A phenylalanine on a loop is the most distinctive residue of this site on the Roseibium protease inhibitor Inh. The site also includes other loop residues, parts of strands and a short piece of helix.

Target sequence: MKVQFVFLISSSLLLAACNTSSTGSGTPSVPDKDTPAVERGIPGEWNLKAMDSVLSCRVKVSGKKQDREGRATGFGCIGLDNFLMVDRWKREKGRVEFFRFADDRPVARVYRVSRDEFQGELLPSGREIVLKRR

The binder is a 66-residue minibinder with two helices, and its starting form has no reliably modelled position on the target.

Starting sequence: SPELEAEIRYGREILAAKERDMVEFTRMGARVSPEAARAVEQALREAIGMMRRRFRERIRRRRAQQ

This is the structural model for those sequences.
Amino acid sequence: MKVQFVFLISSSLLLAACNTSSTGSGTPSVPDKDTPAVERGIPGEWNLKAMDSVLSCRVKVSGKKQDREGRATGFGCIGLDNFLMVDRWKREKGRVEFFRFADDRPVARVYRVSRDEFQGELLPSGREIVLKRR
Amino acid sequence: SPELEAEIRYGREILAAKERDMVEFTRMGARVSPEAARAVEQALREAIGMMRRRFRERIRRRRAQQ
């Protein structure tokens, strides 16, 4: 019997405390960051969710902001096809692909939709997924 | 060959990391129920076993091609 449900151990995300703005004379200039969301690196901690179910898992993408490839690890990616075996990532332009251990065929392909979100599919099944930064 | 030795070292590191992940997720499942822990552990052991077999086969092929 295969386990098709995922333990969604959602830690209760405490609301980030928003401190009251201090009032003061001589306010520093506000940096205008028009940096596009695409300039944020891919490395970081992500949640991967299949759109056809409640299945999700945690994905760590290793590397530095400017890296175009590196190691990746999935935690609890049961029921997400071959993504349980993921061990690498690679970016080519606006596309990010994930690869399983000892295999050169991608197991997922996603495209950035915002600074903190990618959307795409598991491969070869085509199941739709969302990768959202934690 | 240094490339093959690096590939072997990498594969061992990845398998060890997946074994550690299995322990962590089994523990998290046990916080839900004993049945959840067993199901998670069984699924992960089967997947890791598959990864290990593929790793060994890939290394065997690489050695045979030298």

All structures and binding changes described here come from computation, and none has been observed in an experiment. Each variant is made from the best design so far, called the template, and is compared with it.

Glu13Met replaces an acidic residue in the binder's first helix, where no contacts can be assigned. For this variant, the interface is predicted to bind about as well as the template's. Its placement remains uncertain, so the structure offers no explanation.

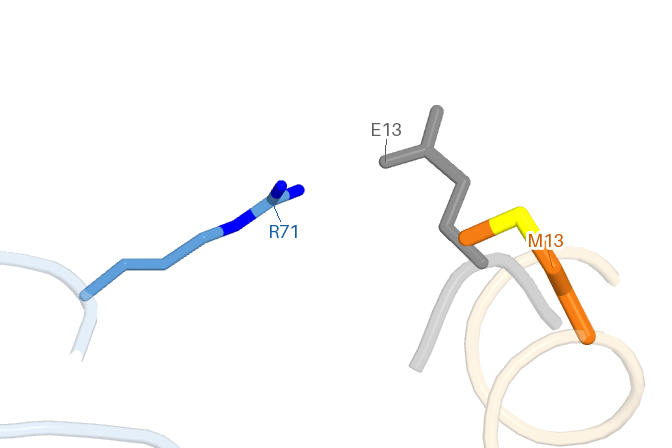
Glu13Met near target Arg71, with the old side chain in gray, the new one in orange and the target residue in blue. Dashes in these pictures mark polar contacts in a single prediction; only those that persist from model to model count as bonds in the text.

Ile14Asn puts a polar amide in place of the neighbouring isoleucine, whose partners are also unknown. If it is applied, binding is expected to go down. The binder still has no dependable placement. Lost hydrophobic character may be the cost, though no contact confirms this.

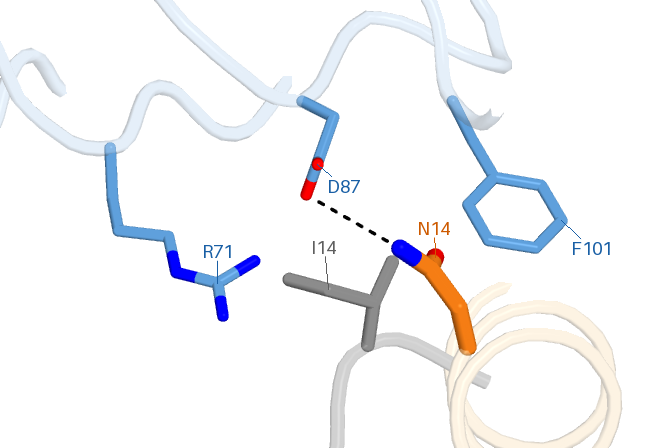
Ile14Asn with target Arg71, Asp87 and Phe101.

Ile14Ala trims the same isoleucine to a methyl group. As a result, predicted affinity is essentially neither gained nor lost. The complex stays unresolved, but the comparison suggests that asparagine's drawback is its polarity or poorer helix propensity more than its size.

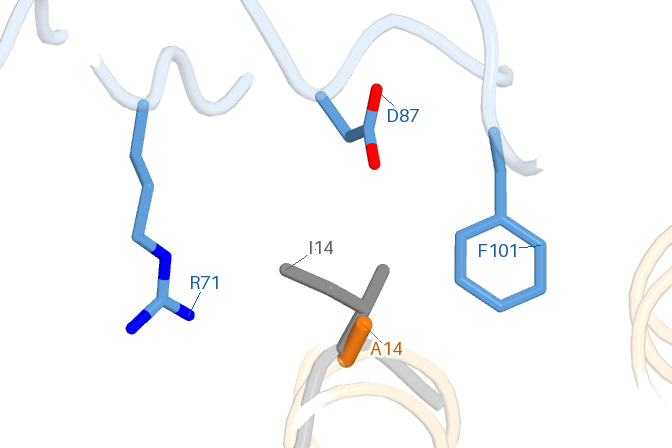
Ile14Ala with target Arg71, Asp87 and Phe101.

Glu57Arg reverses a charge in the second helix, where the glutamate has no assignable partner. This binder is computed to bind about as strongly as the template. The arginine forms no consistent contact with the target, which may be why its charge matters little.

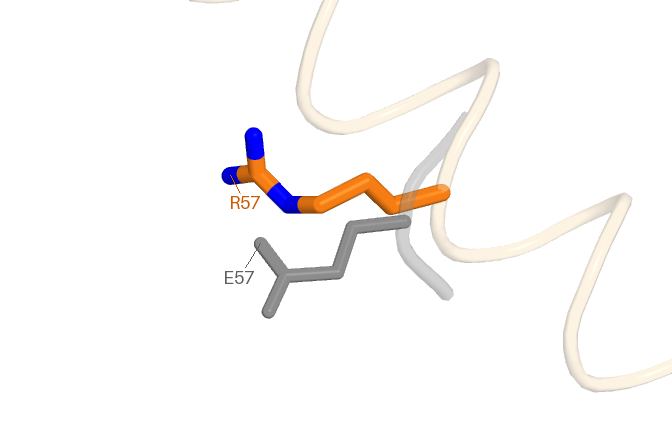
Glu57Arg, with no target residue near enough to draw.

Val40Met lengthens a nonpolar side chain in the second helix, again with no trustworthy contacts beforehand. For this variant, the modelled interface binds much as before. The methionine reaches target Ile78, a chemically suitable partner, but that contact apparently adds little.

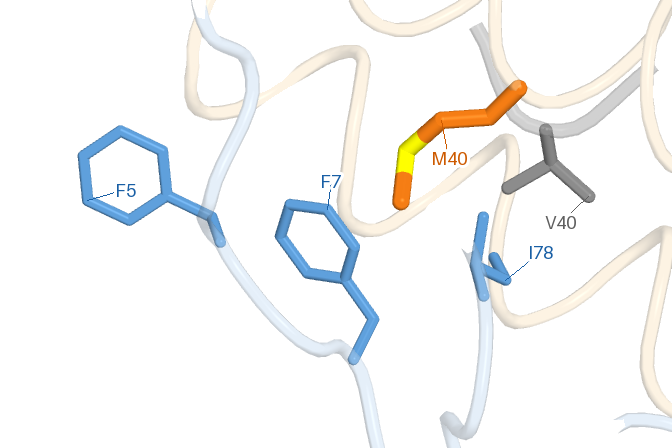
Val40Met with target Phe5, Phe7 and Ile78.

Arg54Leu removes a positive charge from the second helix of the still unplaced template. With it applied, predicted binding goes up. The leucine rests against target Arg100. It can plausibly use the aliphatic stem of that side chain, whereas another arginine would face repulsion. This variant becomes the template.

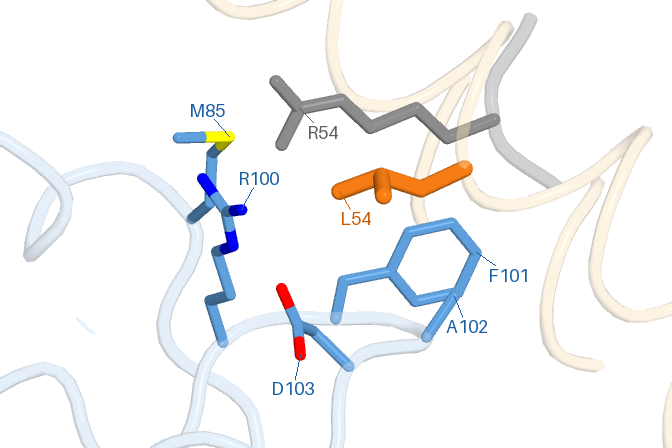
Arg54Leu with target Met85 and Arg100 through Asp103.

Ile14Phe changes the first-helix isoleucine, which in the new template lies against target Phe101. As a result, predicted affinity is gained. The phenylalanine keeps that partner and also meets target Asp87. Since alanine is neutral and asparagine unfavourable in the earlier background, the benefit probably comes from the reach and broad face of an aromatic ring. The substitution is carried forward alongside Arg54Leu.

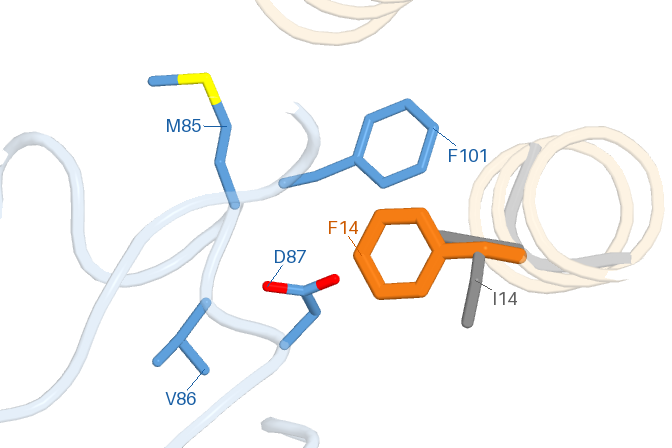
Ile14Phe with target Met85, Val86, Asp87 and Phe101, the old binder overlaid on the new pose.

Gly11Met adds a long side chain where the first helix only grazes target Phe101. This binder is predicted to bind more weakly than the template. The methionine contacts Phe101, but binder Tyr10 loses its own contact with that ring, suggesting that the added bulk displaces a useful neighbour.

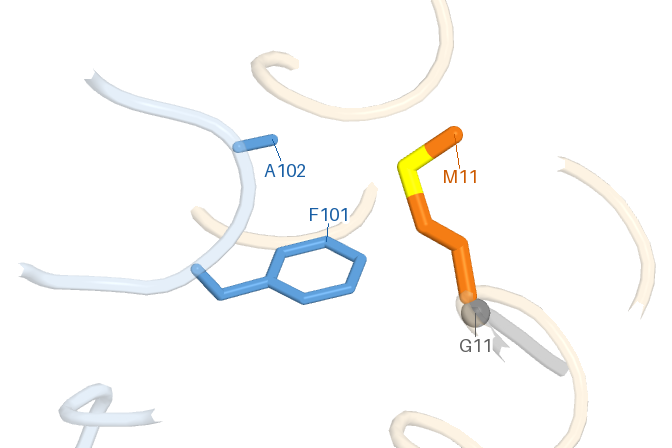
Gly11Met with target Phe101 and Ala102.

Leu44Tyr alters a second-helix residue that sits against target Ile78 and Leu84. For this variant, the interface is predicted to bind far better. Tyrosine retains both contacts and adds a hydrogen bond to the backbone of target Gly76. Elsewhere, binder Lys18 gains a hydrogen bond to target Thr73, and binder Val40 and Ala43 settle against Ile78. A ring with a polar tip seems to suit this mix of nonpolar side chains and accessible backbone, helping both helices to seat. Tyr44 joins the template.

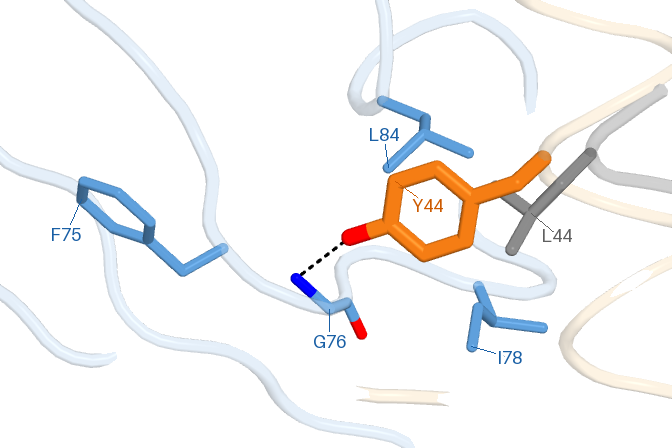
Leu44Tyr with target Phe75, Gly76, Ile78 and Leu84.

Asp21Glu extends a first-helix acid that just brushes target Gly74 and Phe75. If it is applied, binding is expected to stay roughly flat. Glutamate makes fuller contact with Phe75, but a charged side chain probably gains little from an aromatic surface. The template keeps aspartate.

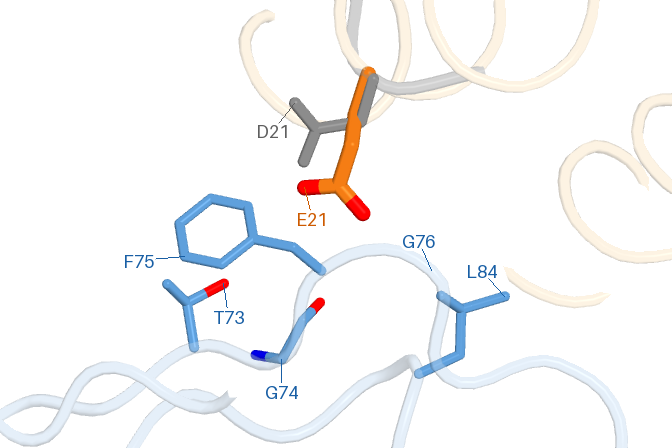
Asp21Glu with target Thr73 through Gly76 and Leu84.

Tyr10Arg replaces a first-helix tyrosine that touches target Arg71 and Phe101 and hydrogen bonds to target Asp87. The result is no clear gain or loss of predicted affinity. The new arginine gives up those interactions and sits near the like charge of Arg71. The contacts do not explain why this is tolerated.

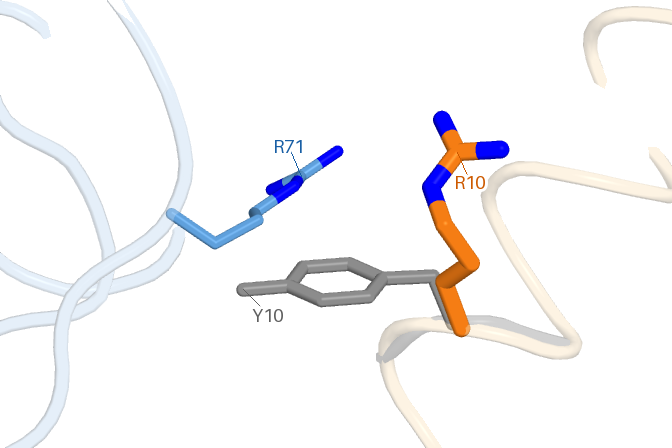
Tyr10Arg with target Arg71, the old binder overlaid on the new pose.

Phe25Tyr adds a hydroxyl to a first-helix ring lying against target Phe75 and Gly76. This binder is modelled as binding about as strongly as the template. Tyrosine has the same partners, so the ring appears to be what serves here, with the hydroxyl adding little.

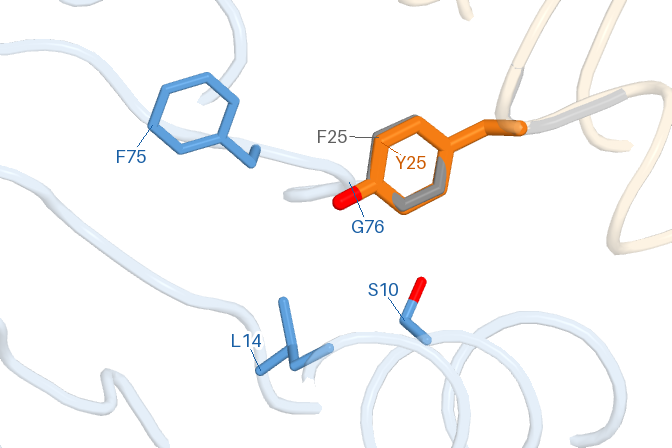
Phe25Tyr with target Ser10, Leu14, Phe75 and Gly76, the old binder overlaid on the new pose.

Ala43Phe enlarges a small second-helix residue in contact with target Ile78. For this variant, the computed interface binds about the same. The ring spreads across target Ile78, Gly79 and Leu84. The cost of accommodating it may offset the wider contact, and alanine stays.

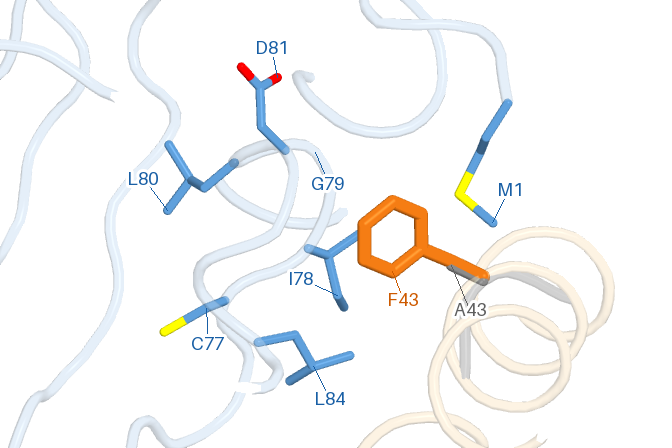
Ala43Phe with target residues including Ile78, Gly79 and Leu84, the old binder overlaid on the new pose.

Leu15Tyr changes a first-helix leucine that leans on target Phe101. If it is applied, predicted binding drops sharply. Tyrosine still meets Phe101, but the binder shifts. Its Phe14 and Lys18 now touch target Met85, and its Met51 touches target Arg100. Meanwhile, binder Lys18 and Tyr44 lose their respective hydrogen bonds to target Thr73 and Gly76, and binder Ala43 leaves target Ile78. The larger ring probably levers the helices away from their preferred seat.

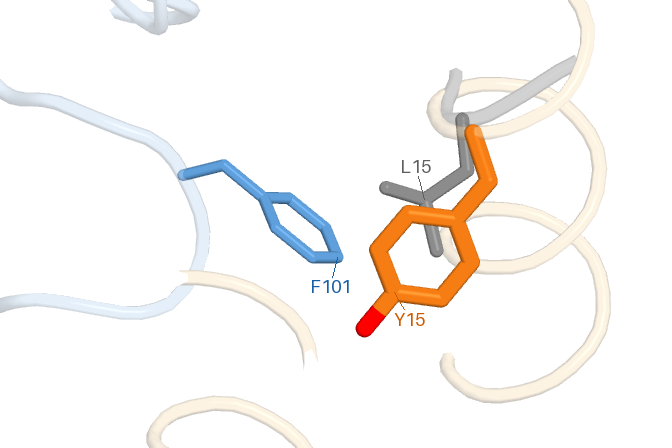
Leu15Tyr with target Phe101.

Met50Glu puts a charge on the second helix, where methionine touches target Met85. Affinity is predicted to be largely unchanged as a result. Glutamate keeps that contact and forms a salt bridge with target Arg100, whose benefit may be cancelled by the cost of stripping water from the carboxylate. Methionine remains in the template.

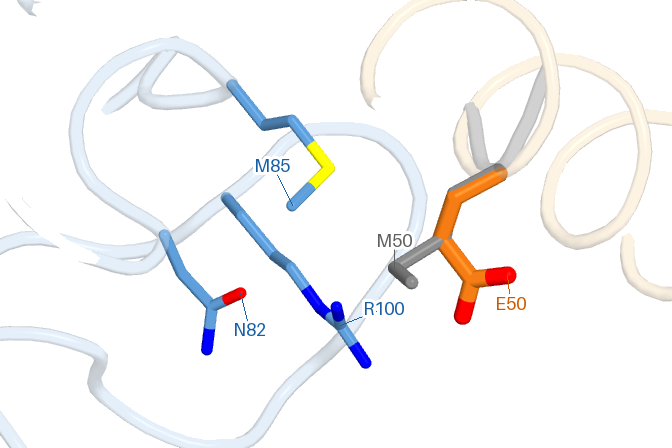
Met50Glu with target Asn82, Met85 and Arg100.

Arg58His shortens a second-helix residue that lies along target Ala102 and forms a salt bridge with target Asp104. This binder is expected to bind about as strongly as the template. Histidine only skims Ala102 and the bridge is gone, suggesting that this ion pair contributes little overall.

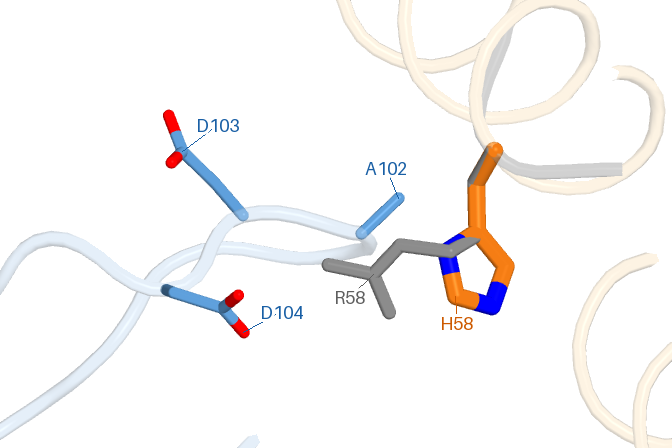
Arg58His with target Ala102, Asp103 and Asp104.

Gln42Glu adds a negative charge at a second-helix position with no persistent target partner. For this variant, the interface is predicted to bind much the same. Glutamate finds no lasting partner either, as would be expected of a position facing solvent.

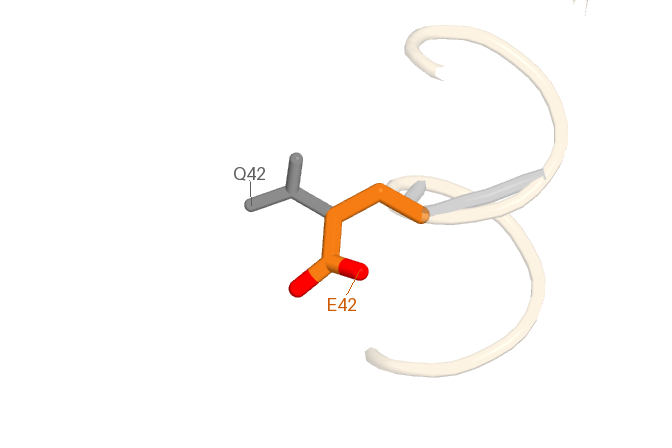
Gln42Glu, with the old binder overlaid on the new pose and no target residue near enough to draw.

Gly11Val places a branched side chain at the glycine that lightly touches target Phe101. With it applied, computed binding falls steeply. Valine contacts Phe101, while binder Tyr10 and Leu15 both lose that ring, although Tyr10 gains a hydrogen bond to target Arg71. Together with the methionine result, this suggests that glycine leaves the room Phe101 needs to reach the surrounding side chains.

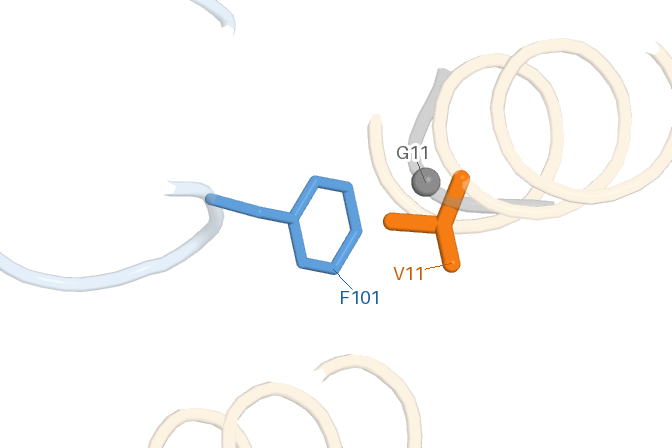
Gly11Val with target Phe101.

Lys18Leu replaces a first-helix lysine that hydrogen bonds to target Thr73 and to the backbone of target Gly74 and Leu84. As a result, much predicted affinity is lost. Leucine scarcely reaches Leu84 and cannot make those bonds. Binder Tyr44 also loses its bond to target Gly76, and binder Ala43 and Leu54 part from target Ile78 and Arg100, respectively. New contacts from binder Tyr10 to target Arg71 and binder Phe14 to target Met85 do not compensate. The lysine's amino group likely helps hold the whole interface in register.

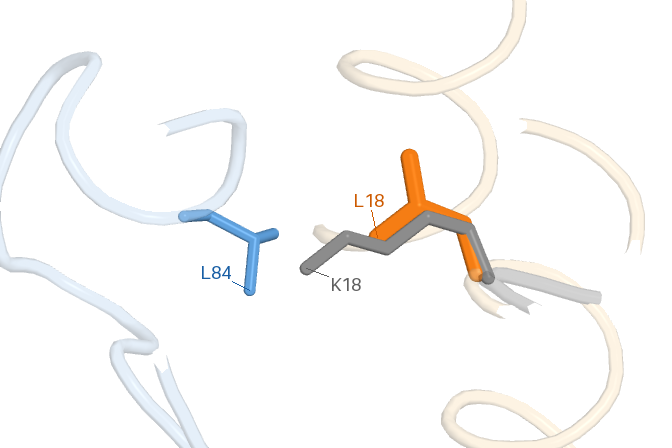
Lys18Leu with target Leu84, the old binder overlaid on the new pose.

The best design overall is Ile14Phe + Leu44Tyr + Arg54Leu. It is predicted to bind far better than the start, with a confidently modelled interface.

Final sequence: SPELEAEIRYGREFLAAKERDMVEFTRMGARVSPEAARAVEQAYREAIGMMRRLFRERIRRRRAQQ

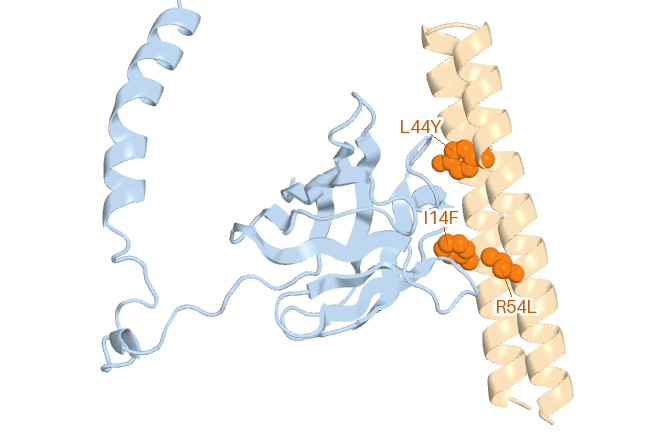
The final complex, with the target in pale blue, the binder in pale orange and the side chains of Ile14Phe + Leu44Tyr + Arg54Leu as orange spheres.

The predictions favor a binder that surrounds target Phe101 with aromatic and nonpolar side chains while leaving it room. Binder Tyr10, Phe14, Leu15, Met51 and Phe55 form this enclosure. Among the residues tried, phenylalanine is preferred at 14, leucine at 15 and glycine at 11.

They also favor two polar anchors that reach the target's backbone. Binder position 18 calls for lysine, bonding to target Thr73, Gly74 and Leu84, and position 44 for tyrosine, bonding to target Gly76 while covering Ile78 and Leu84. Opposite target Arg100, binder position 54 does better with nonpolar leucine. Binder Phe25, Val40, Ala43, Ala47 and Met50 complete the contact over target Phe75, Ile78, Leu84 and Met85.

The changes to avoid in the binder are added bulk at 11, asparagine at 14, tyrosine at 15, a nonpolar replacement at 18 and arginine at 54. Salt bridges from 50 or 58 and a larger side chain at 43 make little predicted difference. What the models favor most is a close, uncrowded fit around target Phe101 with both anchors in place.